# Edits to a minibinder against SlyD

The target is the FKBP-type peptidyl-prolyl cis-trans isomerase SlyD from the Bacteroidota/Chlorobiota group.

Target sequence: MKIEKDKVVYISYTLSSVDDGHQVVGQAPATEPFAYIHGHEFALPALEKHLEGLSKDDSFDFILTPEEGFGEYYEDNMVGYPLQAFRDQNYPEELLKIGEIVPLQDEDGYPLDGVIISIDDEMVTIDFNHPFAGRNLHYQGKVLDVRNATSEEILQGIVKGM

Starting binder: MEDYYSDFSYFSSNFQAFLLLASYKRQKRRKKSSKKAAKIRTLIIFDYKEFIKSDSPEAILYKLMRLFWRELYKLLR

Structure prediction before any mutation:
Amino acid sequence: MKIEKDKVVYISYTLSSVDDGHQVVGQAPATEPFAYIHGHEFALPALEKHLEGLSKDDSFDFILTPEEGFGEYYEDNMVGYPLQAFRDQNYPEELLKIGEIVPLQDEDGYPLDGVIISIDDEMVTIDFNHPFAGRNLHYQGKVLDVRNATSEEILQGIVKGM
Amino acid sequence: MEDYYSDFSYFSSNFQAFLLLASYKRQKRRKKSSKKAAKIRTLIIFDYKEFIKSDSPEAILYKLMRLFWRELYKLLR
Repeated sequence: MKIEKDKVVYISYTLSSVDDGHQVVGQAPATEPFAYIHGHEFALPALEKHLEGLSKDDSFDFILTPEEGFGEYYEDNMVGYPLQAFRDQNYPEELLKIGEIVPLQDEDGYPLDGVIISIDDEMVTIDFNHPFAGRNLHYQGKVLDVRNATSEEILQGIVKGM
Repeated sequence: MEDYYSDFSYFSSNFQAFLLLASYKRQKRRKKSSKKAAKIRTLIIFDYKEFIKSDSPEAILYKLMRLFWRELYKLLR
């Protein structure tokens, strides 16, 4: 049975950042596989593309470029704000630390998360790039099973009987 | 160092993949509406305390996405 639209797919894999010495950044062991319904945007589009047509017991090994994955890193997405702006809004002092996530909004009102990468007496610098921006990502794994999805699974996007 | 490995154990395989997908979809939306505009015209901080107390799907997803991004940034920065 081949992976195609309306199939439930079970995979094991490691996901690593090629550009960071193959640092593991995600995984699904065979004892706790990733399961999804194919062809309905319940997995990364590029992952679905690379898995299309594979069958149970097939191995996969591919790299997502920034274009297929999370885009390029842009230095313009590192933005400085006056420290006083946070204090004027009574932002919790315990959260004004390097590595903390700051919940902001863009001009359209959508959530825009950033990480604090530096703080000094006057400025807080926040990086709004996705953590994987500019990274080549390496999927290595195996197709553990493929079955037909039920109509309920397709509607809910939830694999049953795990 | 060992933090990276133990922090992945907070998320099941399906939930890791769900958060990764959610972050991908969010980035695609941002590119569409705020491309070139890496600038935030207004520093609008959510009412953090009221939002974080909410049990809405948006607030729950936000809390989980924060943990996920924090761990990724630690691994890659």

Every structure and binding outcome here is computed by a predictive model, and none is measured.

## Round 1

The binder receives valine in place of Leu43 and phenylalanine in place of Arg66; the prediction is affinity-neutral. Residue 43, in a loop, remains marginal. Phe66 gives up a hydrogen bond to the backbone of target Ile101 but lies against Ile101, Pro103 and Asp113, possibly an even trade.

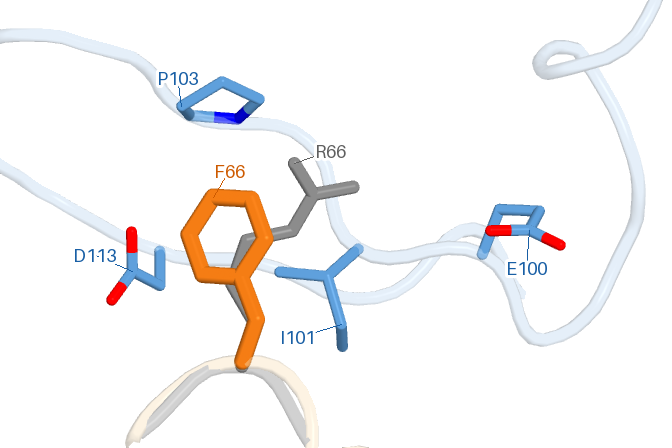
Phenylalanine in place of Arg66 near target Ile101, Pro103 and Asp113, with the old side chain gray, the new orange and the target blue. Here and below, any dashes link polar atoms that lie close in one sampled model; only those that persist from model to model count as bonds in the text.

## Round 2

Phenylalanine in place of Leu21, with methionine in place of Tyr62, seems to leave predicted affinity intact. In the binder's second helix, Phe21 keeps target Phe42, Ala43 and Leu44 and adds Glu41. Residue 62 exchanges target Pro103 for Pro111. The extra bulk at 21 brings no evident benefit.

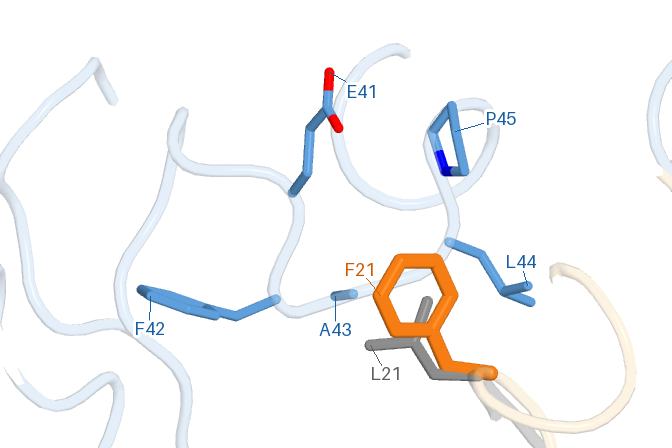
Phenylalanine in place of Leu21, beside target Glu41 through Pro45.

## Round 3

With leucine in place of Asn14 and histidine in place of Arg41, modelled binding is far weaker than the incumbent's. No reliable placement of the binder emerges. Leucine cannot reproduce Asn14's side-chain hydrogen bond to the backbone of target Ala35, while Arg41 has no lasting contact to lose, but neither edit is tested alone.

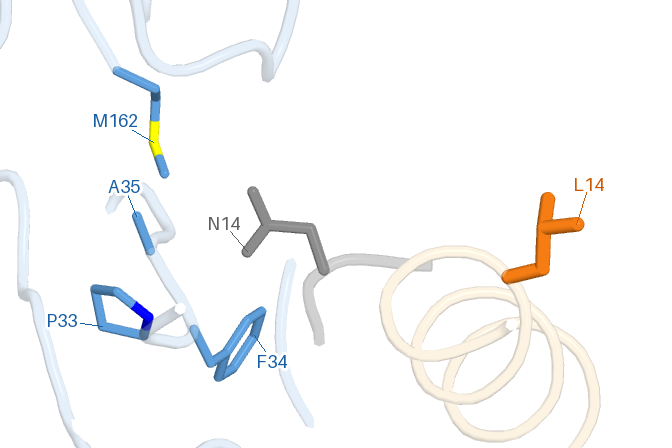
Leucine in place of Asn14, laid onto the earlier pose near target Phe34 and Ala35.

## Round 4

It would seem that serine in place of Asn14, phenylalanine in place of Tyr24 and glutamate in place of Arg41 leave predicted affinity where it was. Phe24 retains target Leu44, Pro45, Gly69 and Phe70, so the hydroxyl appears dispensable. Glu41 only grazes target Tyr81. Ser14 drops the bond to target Ala35, so losing that bond hardly explains round 3 by itself.

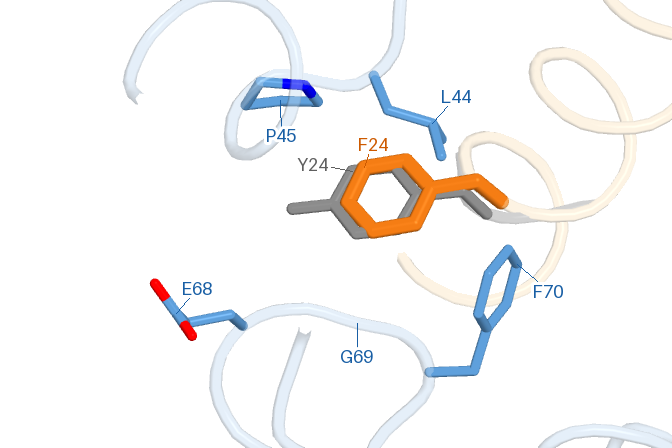
Phenylalanine in place of Tyr24, among target Leu44, Pro45, Gly69 and Phe70.

## Round 5

Valine in place of Leu20, arginine in place of Lys31 and leucine in place of Tyr48 are together classed as neutral for predicted affinity. Val20 still reaches the target's hydrophobic Leu44, Phe70 and Phe132, suggesting that a smaller aliphatic group suffices. Residue 31 stays peripheral, and Leu48 adds target Tyr91 and Pro92 to Leu95 and Pro103.

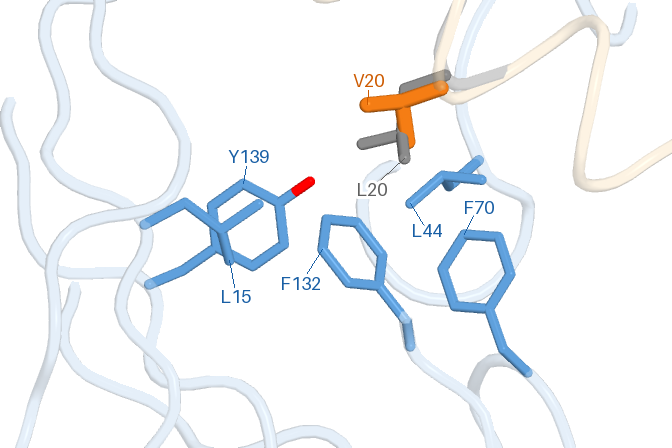
Valine in place of Leu20, facing target Leu44, Phe70 and Phe132.

## Round 6

Alanine in place of Ser13, proline in place of Leu20 and asparagine in place of Arg66 seem to diminish predicted affinity greatly. The model finds no convincing complex. Proline, lacking an amide hydrogen, may disrupt the second helix, though Ser13's hydrogen bond to the backbone of target Glu32 is also forfeited.

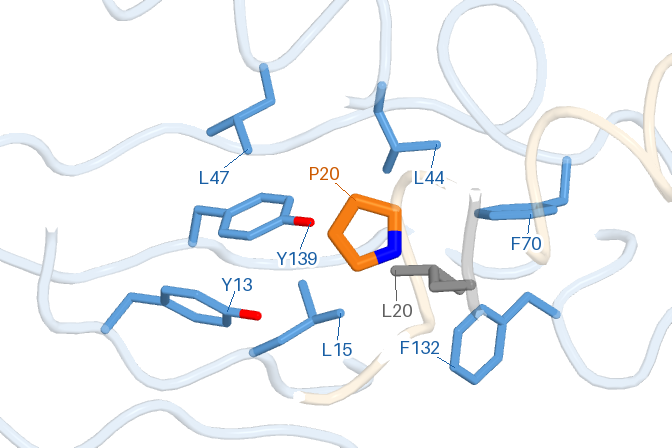
Proline in place of Leu20, laid onto the earlier pose near target Leu44, Phe70 and Phe132.

## Round 7

With valine in place of Arg29 and tyrosine in place of Ala38, computed binding is about as strong as the incumbent's. Residue 29 lets go of target Tyr110, which binder Arg30 takes up, while Tyr38 reaches from the loop to target Asn77. Arg29 appears replaceable.

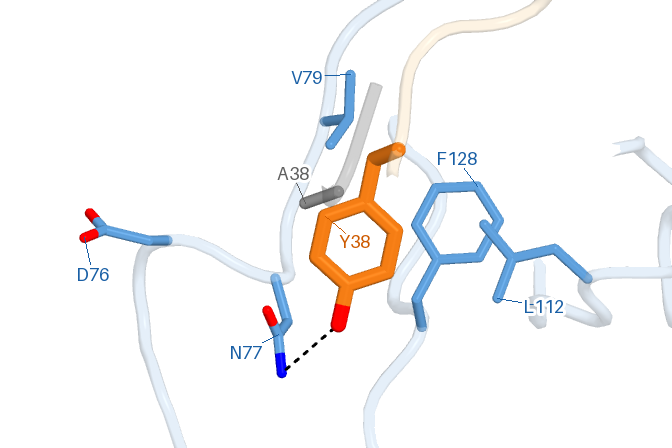
Tyrosine in place of Ala38 near target Asn77, with the old binder laid onto the new pose.

## Round 8

Phenylalanine in place of both Leu20 and Arg26 would seem to leave predicted affinity lower. Phe20 keeps target Phe132 and gains Leu15 but loses Leu44 and Phe70, as though the ring fits poorly where leucine and valine sit. Phe26 abandons a salt bridge to target Asp113. Either loss could be responsible.

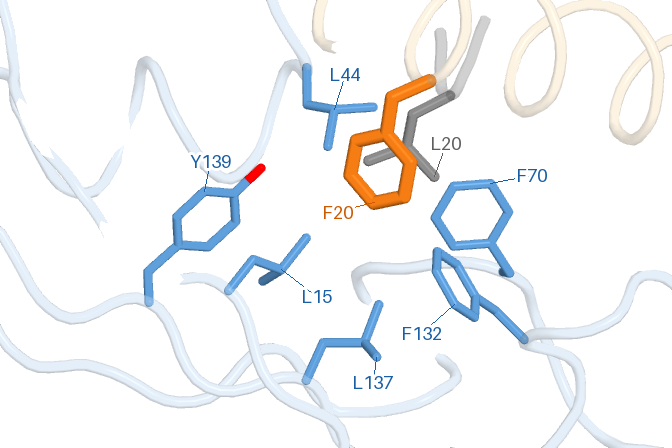
Phenylalanine in place of Leu20, among target Leu15, Leu44, Phe70 and Phe132.

## Round 9

The binder receives asparagine in place of Leu21, leucine in place of Ala38 and tyrosine in place of Phe46; the prediction is affinity-enhancing. Asn21 trades some hydrophobic contact for a hydrogen bond to the backbone of target Glu41. Loop residue 46, formerly just brushing target Pro103, now rests along Pro103, Leu104 and Gln105. Leu38 finds no regular partner. The first and last edits offer plausible explanations, and all three pass into the new incumbent.

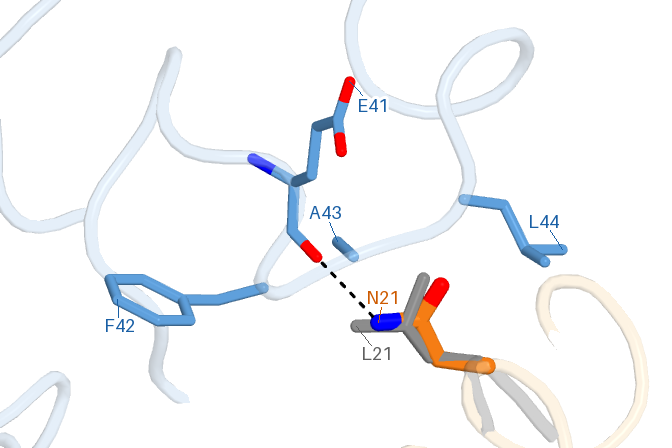
Asparagine in place of Leu21, beside target Glu41 and Ala43.

## Round 10

Phenylalanine in place of Tyr73, with isoleucine in place of Leu76, seems to preserve predicted affinity. In the fourth helix, Phe73 adds target Ile101 and Pro131 to Val115, while Ile76 sheds Val25 and Arg135 but holds Pro131 and Phe132. Both remain hydrophobic, which probably suits this surface.

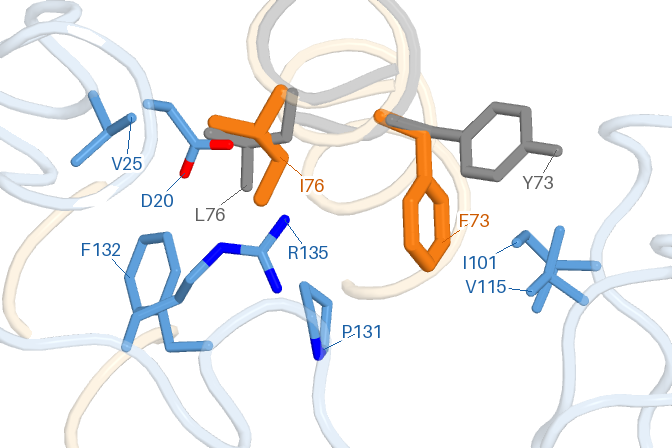
Isoleucine in place of Leu76 and phenylalanine in place of Tyr73, near target Val115, Pro131 and Phe132.

## Round 11

With aspartate in place of Asn21, asparagine in place of Tyr24 and isoleucine in place of Arg77, modelled binding is weaker than the incumbent's. Aspartate cannot donate the hydrogen bond to target Glu41 and brings like charge toward it. Asn24 loses target Leu44 and Pro45, and Ile77 loses a salt bridge to target Asp127. All three may contribute.

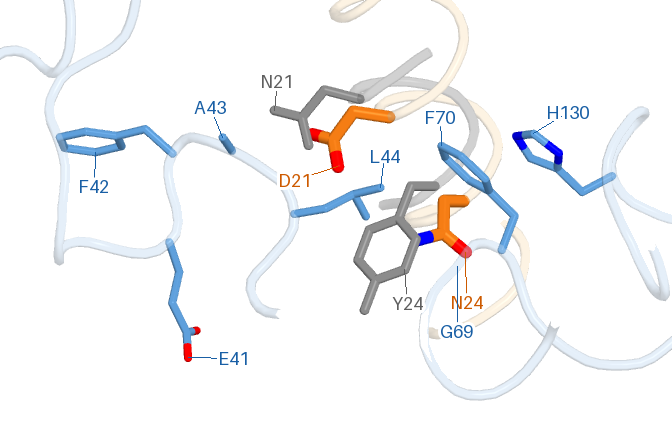
Asparagine in place of Tyr24 and aspartate in place of Asn21, near target Glu41, Leu44 and Phe70.

## Round 12

It would seem that alanine in place of Leu64 and leucine in place of Trp69 leave predicted affinity higher. Residue 64 makes no sustained target contact in either form. Leu69 keeps target Ile101 and Pro131 and adds Asp113, so a compact hydrophobe may fit better than the indole, although an indirect effect of Ala64 is possible. Both edits join the incumbent.

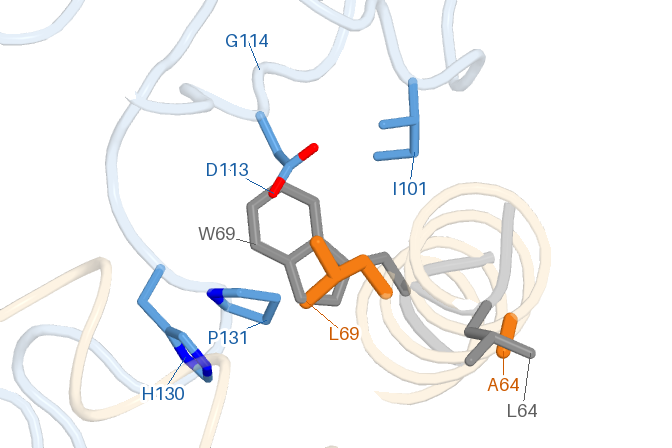
Leucine in place of Trp69 and alanine in place of Leu64, with target Ile101, Asp113 and Pro131.

## Round 13

Phenylalanine in place of Leu43 and alanine in place of Leu69 are classed as affinity-reducing in the prediction. Phe43 settles against target Phe86 and Leu104, but Ala69 retains only Ile101, and binder Leu76 also leaves target Pro131. A methyl group at 69 is plausibly too small.

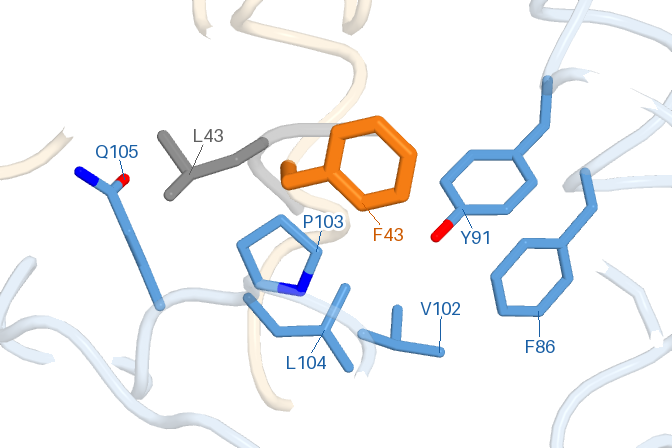
Phenylalanine in place of Leu43, near target Phe86 and Leu104.

## Round 14

Histidine in place of Tyr24, serine in place of Leu72 and glutamate in place of Leu75 seem to diminish predicted affinity. His24 keeps its neighbors and adds a hydrogen bond to the backbone of target Gly69, and Glu75 still meets target Gln23. Ser72, however, loses target Val25 and Phe132, making lost hydrophobic cover the likeliest cause.

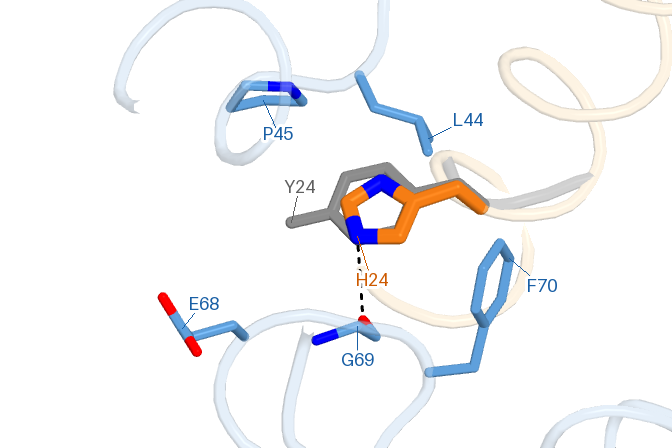
Histidine in place of Tyr24, among target Leu44, Pro45, Gly69 and Phe70.

## Round 15

With glutamine in place of Asn14, proline in place of Ile40 and lysine in place of Ile44, computed binding roughly matches the incumbent's. Gln14 preserves the bond to target Ala35. Pro40 keeps target Tyr81, exchanging Leu104 and Phe128 for Val79. Lys44 withdraws from target Phe86 and Tyr91, but binder Ile45 picks up Phe86, perhaps compensating.

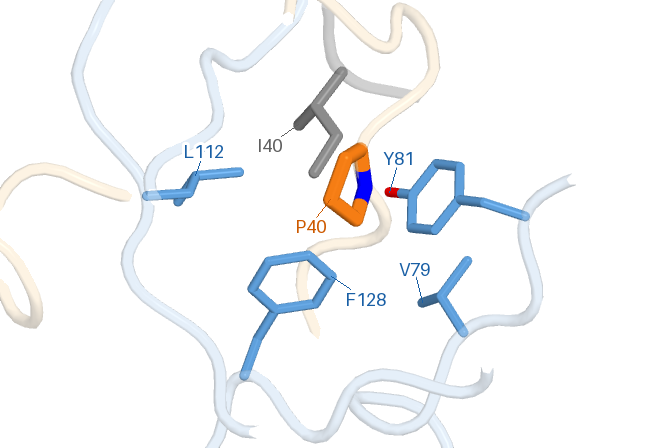
Proline in place of Ile40 near target Val79 and Tyr81, with the old binder laid onto the new pose.

## Round 16

Threonine in place of Arg70, serine in place of Leu75 and glutamate in place of Leu76 would seem to lower predicted affinity. The binder shifts, and the salt bridge from 70 to target Glu100 disappears. Ser75 scarcely reaches target Gln23, while Glu76 bonds to it but leaves Asp20, Val25, Pro131, Phe132 and Arg135. As in round 14, polar residues appear ill suited to this end of the helix.

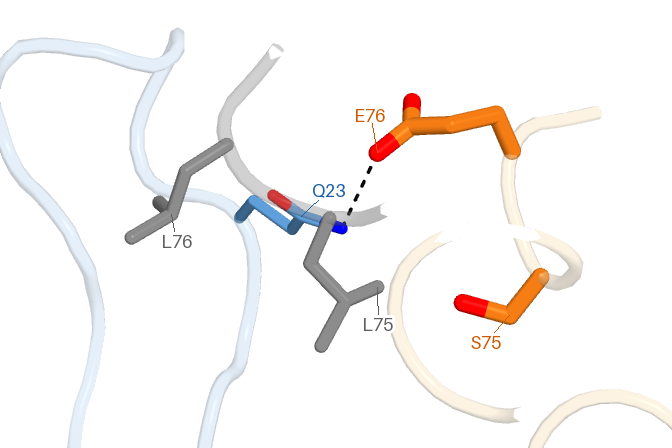
Glutamate in place of Leu76 and serine in place of Leu75 near target Gln23, with the old binder laid onto the new pose.

## Round 17

The binder receives glutamine in place of Lys31, proline in place of Ile40 and leucine in place of Ile45; the prediction is affinity-enhancing. Gln31 swaps contact with target Tyr74 for a hydrogen bond to the Phe70 backbone. Leu45 adds the target's aromatic Tyr81 and Phe86 to Gln89 and Tyr91, and binder Thr42 gains a backbone bond with target Glu107. Pro40 sits as in round 15, which brought no gain, hinting that the other edits or the combination matter. All three are carried forward.

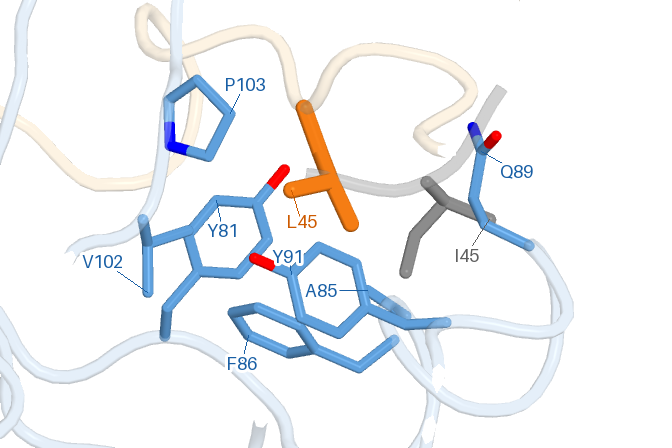
Leucine in place of Ile45 among target Tyr81, Phe86, Gln89 and Tyr91, with the old binder laid onto the new pose.

## Round 18

Phenylalanine in place of Lys28, leucine in place of Arg30 and glutamine in place of Arg66 seem to reduce predicted affinity. The first two edits remove hydrogen bonds to target Asn77 and the backbones of Gly69 and Phe128. Gln66 trades a salt bridge with target Glu100 for a hydrogen bond to Asp113. Since round 1 tolerates losing Arg66, suspicion falls more on 28 and 30.

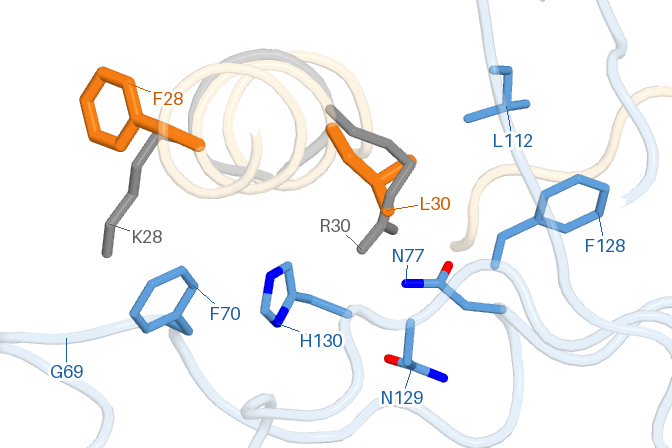
Leucine in place of Arg30 and phenylalanine in place of Lys28, near target Gly69, Asn77 and Phe128.

## Round 19

With tyrosine in place of Arg29, lysine in place of Ala37 and isoleucine in place of Leu43, modelled binding is about as strong as the incumbent's. Tyr29 adds a hydrogen bond to target Asp106, Lys37 loosens contact with target Asp76, and Ile43 adds packing against target Tyr81 and Leu104. The contacts do not explain why no gain follows.

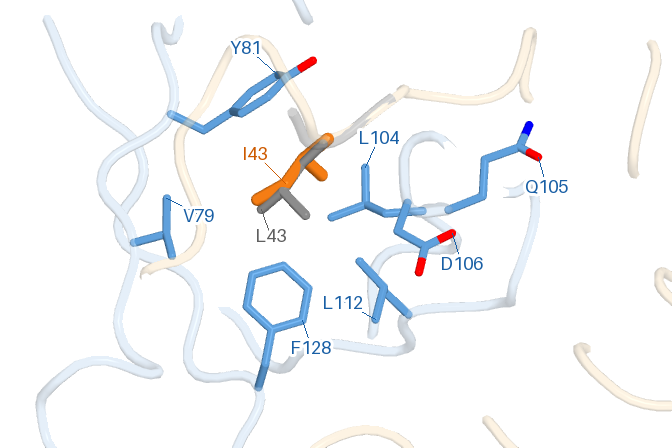
Isoleucine in place of Leu43, among target Val79, Tyr81, Leu104 and Phe128.

## The resulting design

The best design is the incumbent from round 17, combining the edits of rounds 9, 12 and 17. It is predicted to bind far better than the start, with a confidently modelled interface.

Final binder: MEDYYSDFSYFSSNFQAFLLNASYKRQKRRQKSSKKALKPRTLILYDYKEFIKSDSPEAILYKAMRLFLRELYKLLR

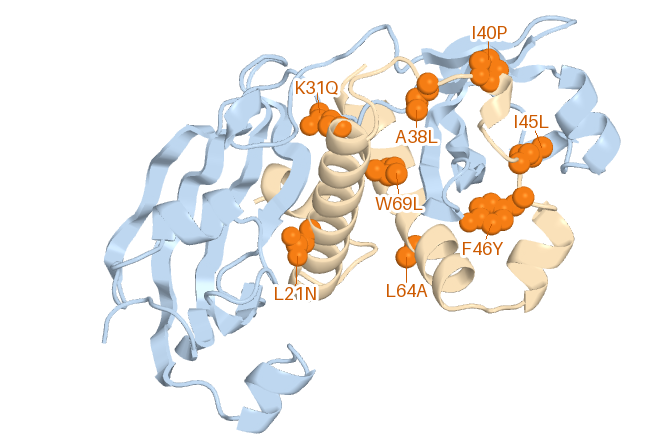
The final complex, with the target pale blue, the binder pale orange and side chains that differ from the start as orange spheres.

## What the target wants

Because the edits come in groups, preferences at single positions are inferences.

In the binder's second helix, the predictions favor a modest aliphatic residue at 20 and tyrosine or phenylalanine at 24, covering target Leu44 and Phe70. Around them they favor hydrogen-bond donors: Asn21, Lys28, Arg30 and Gln31 engage the target backbone, and Arg26 pairs with target Asp113.

In the loop, they favor Leu45 against target Tyr81, Phe86 and Tyr91, and Tyr46 along target Pro103 to Gln105. In the fourth helix, they favor leucine at 69 and hydrophobic residues at 72 and 76, over target Pro131 and its neighbors.

The predictions argue against proline or phenylalanine at 20, aspartate at 21, asparagine at 24, alanine at 69, polar residues at 72, 75 and 76, and hydrophobic replacements for the basic residues at 26, 28 and 30. Leucine at 14 and histidine at 41 are best avoided together.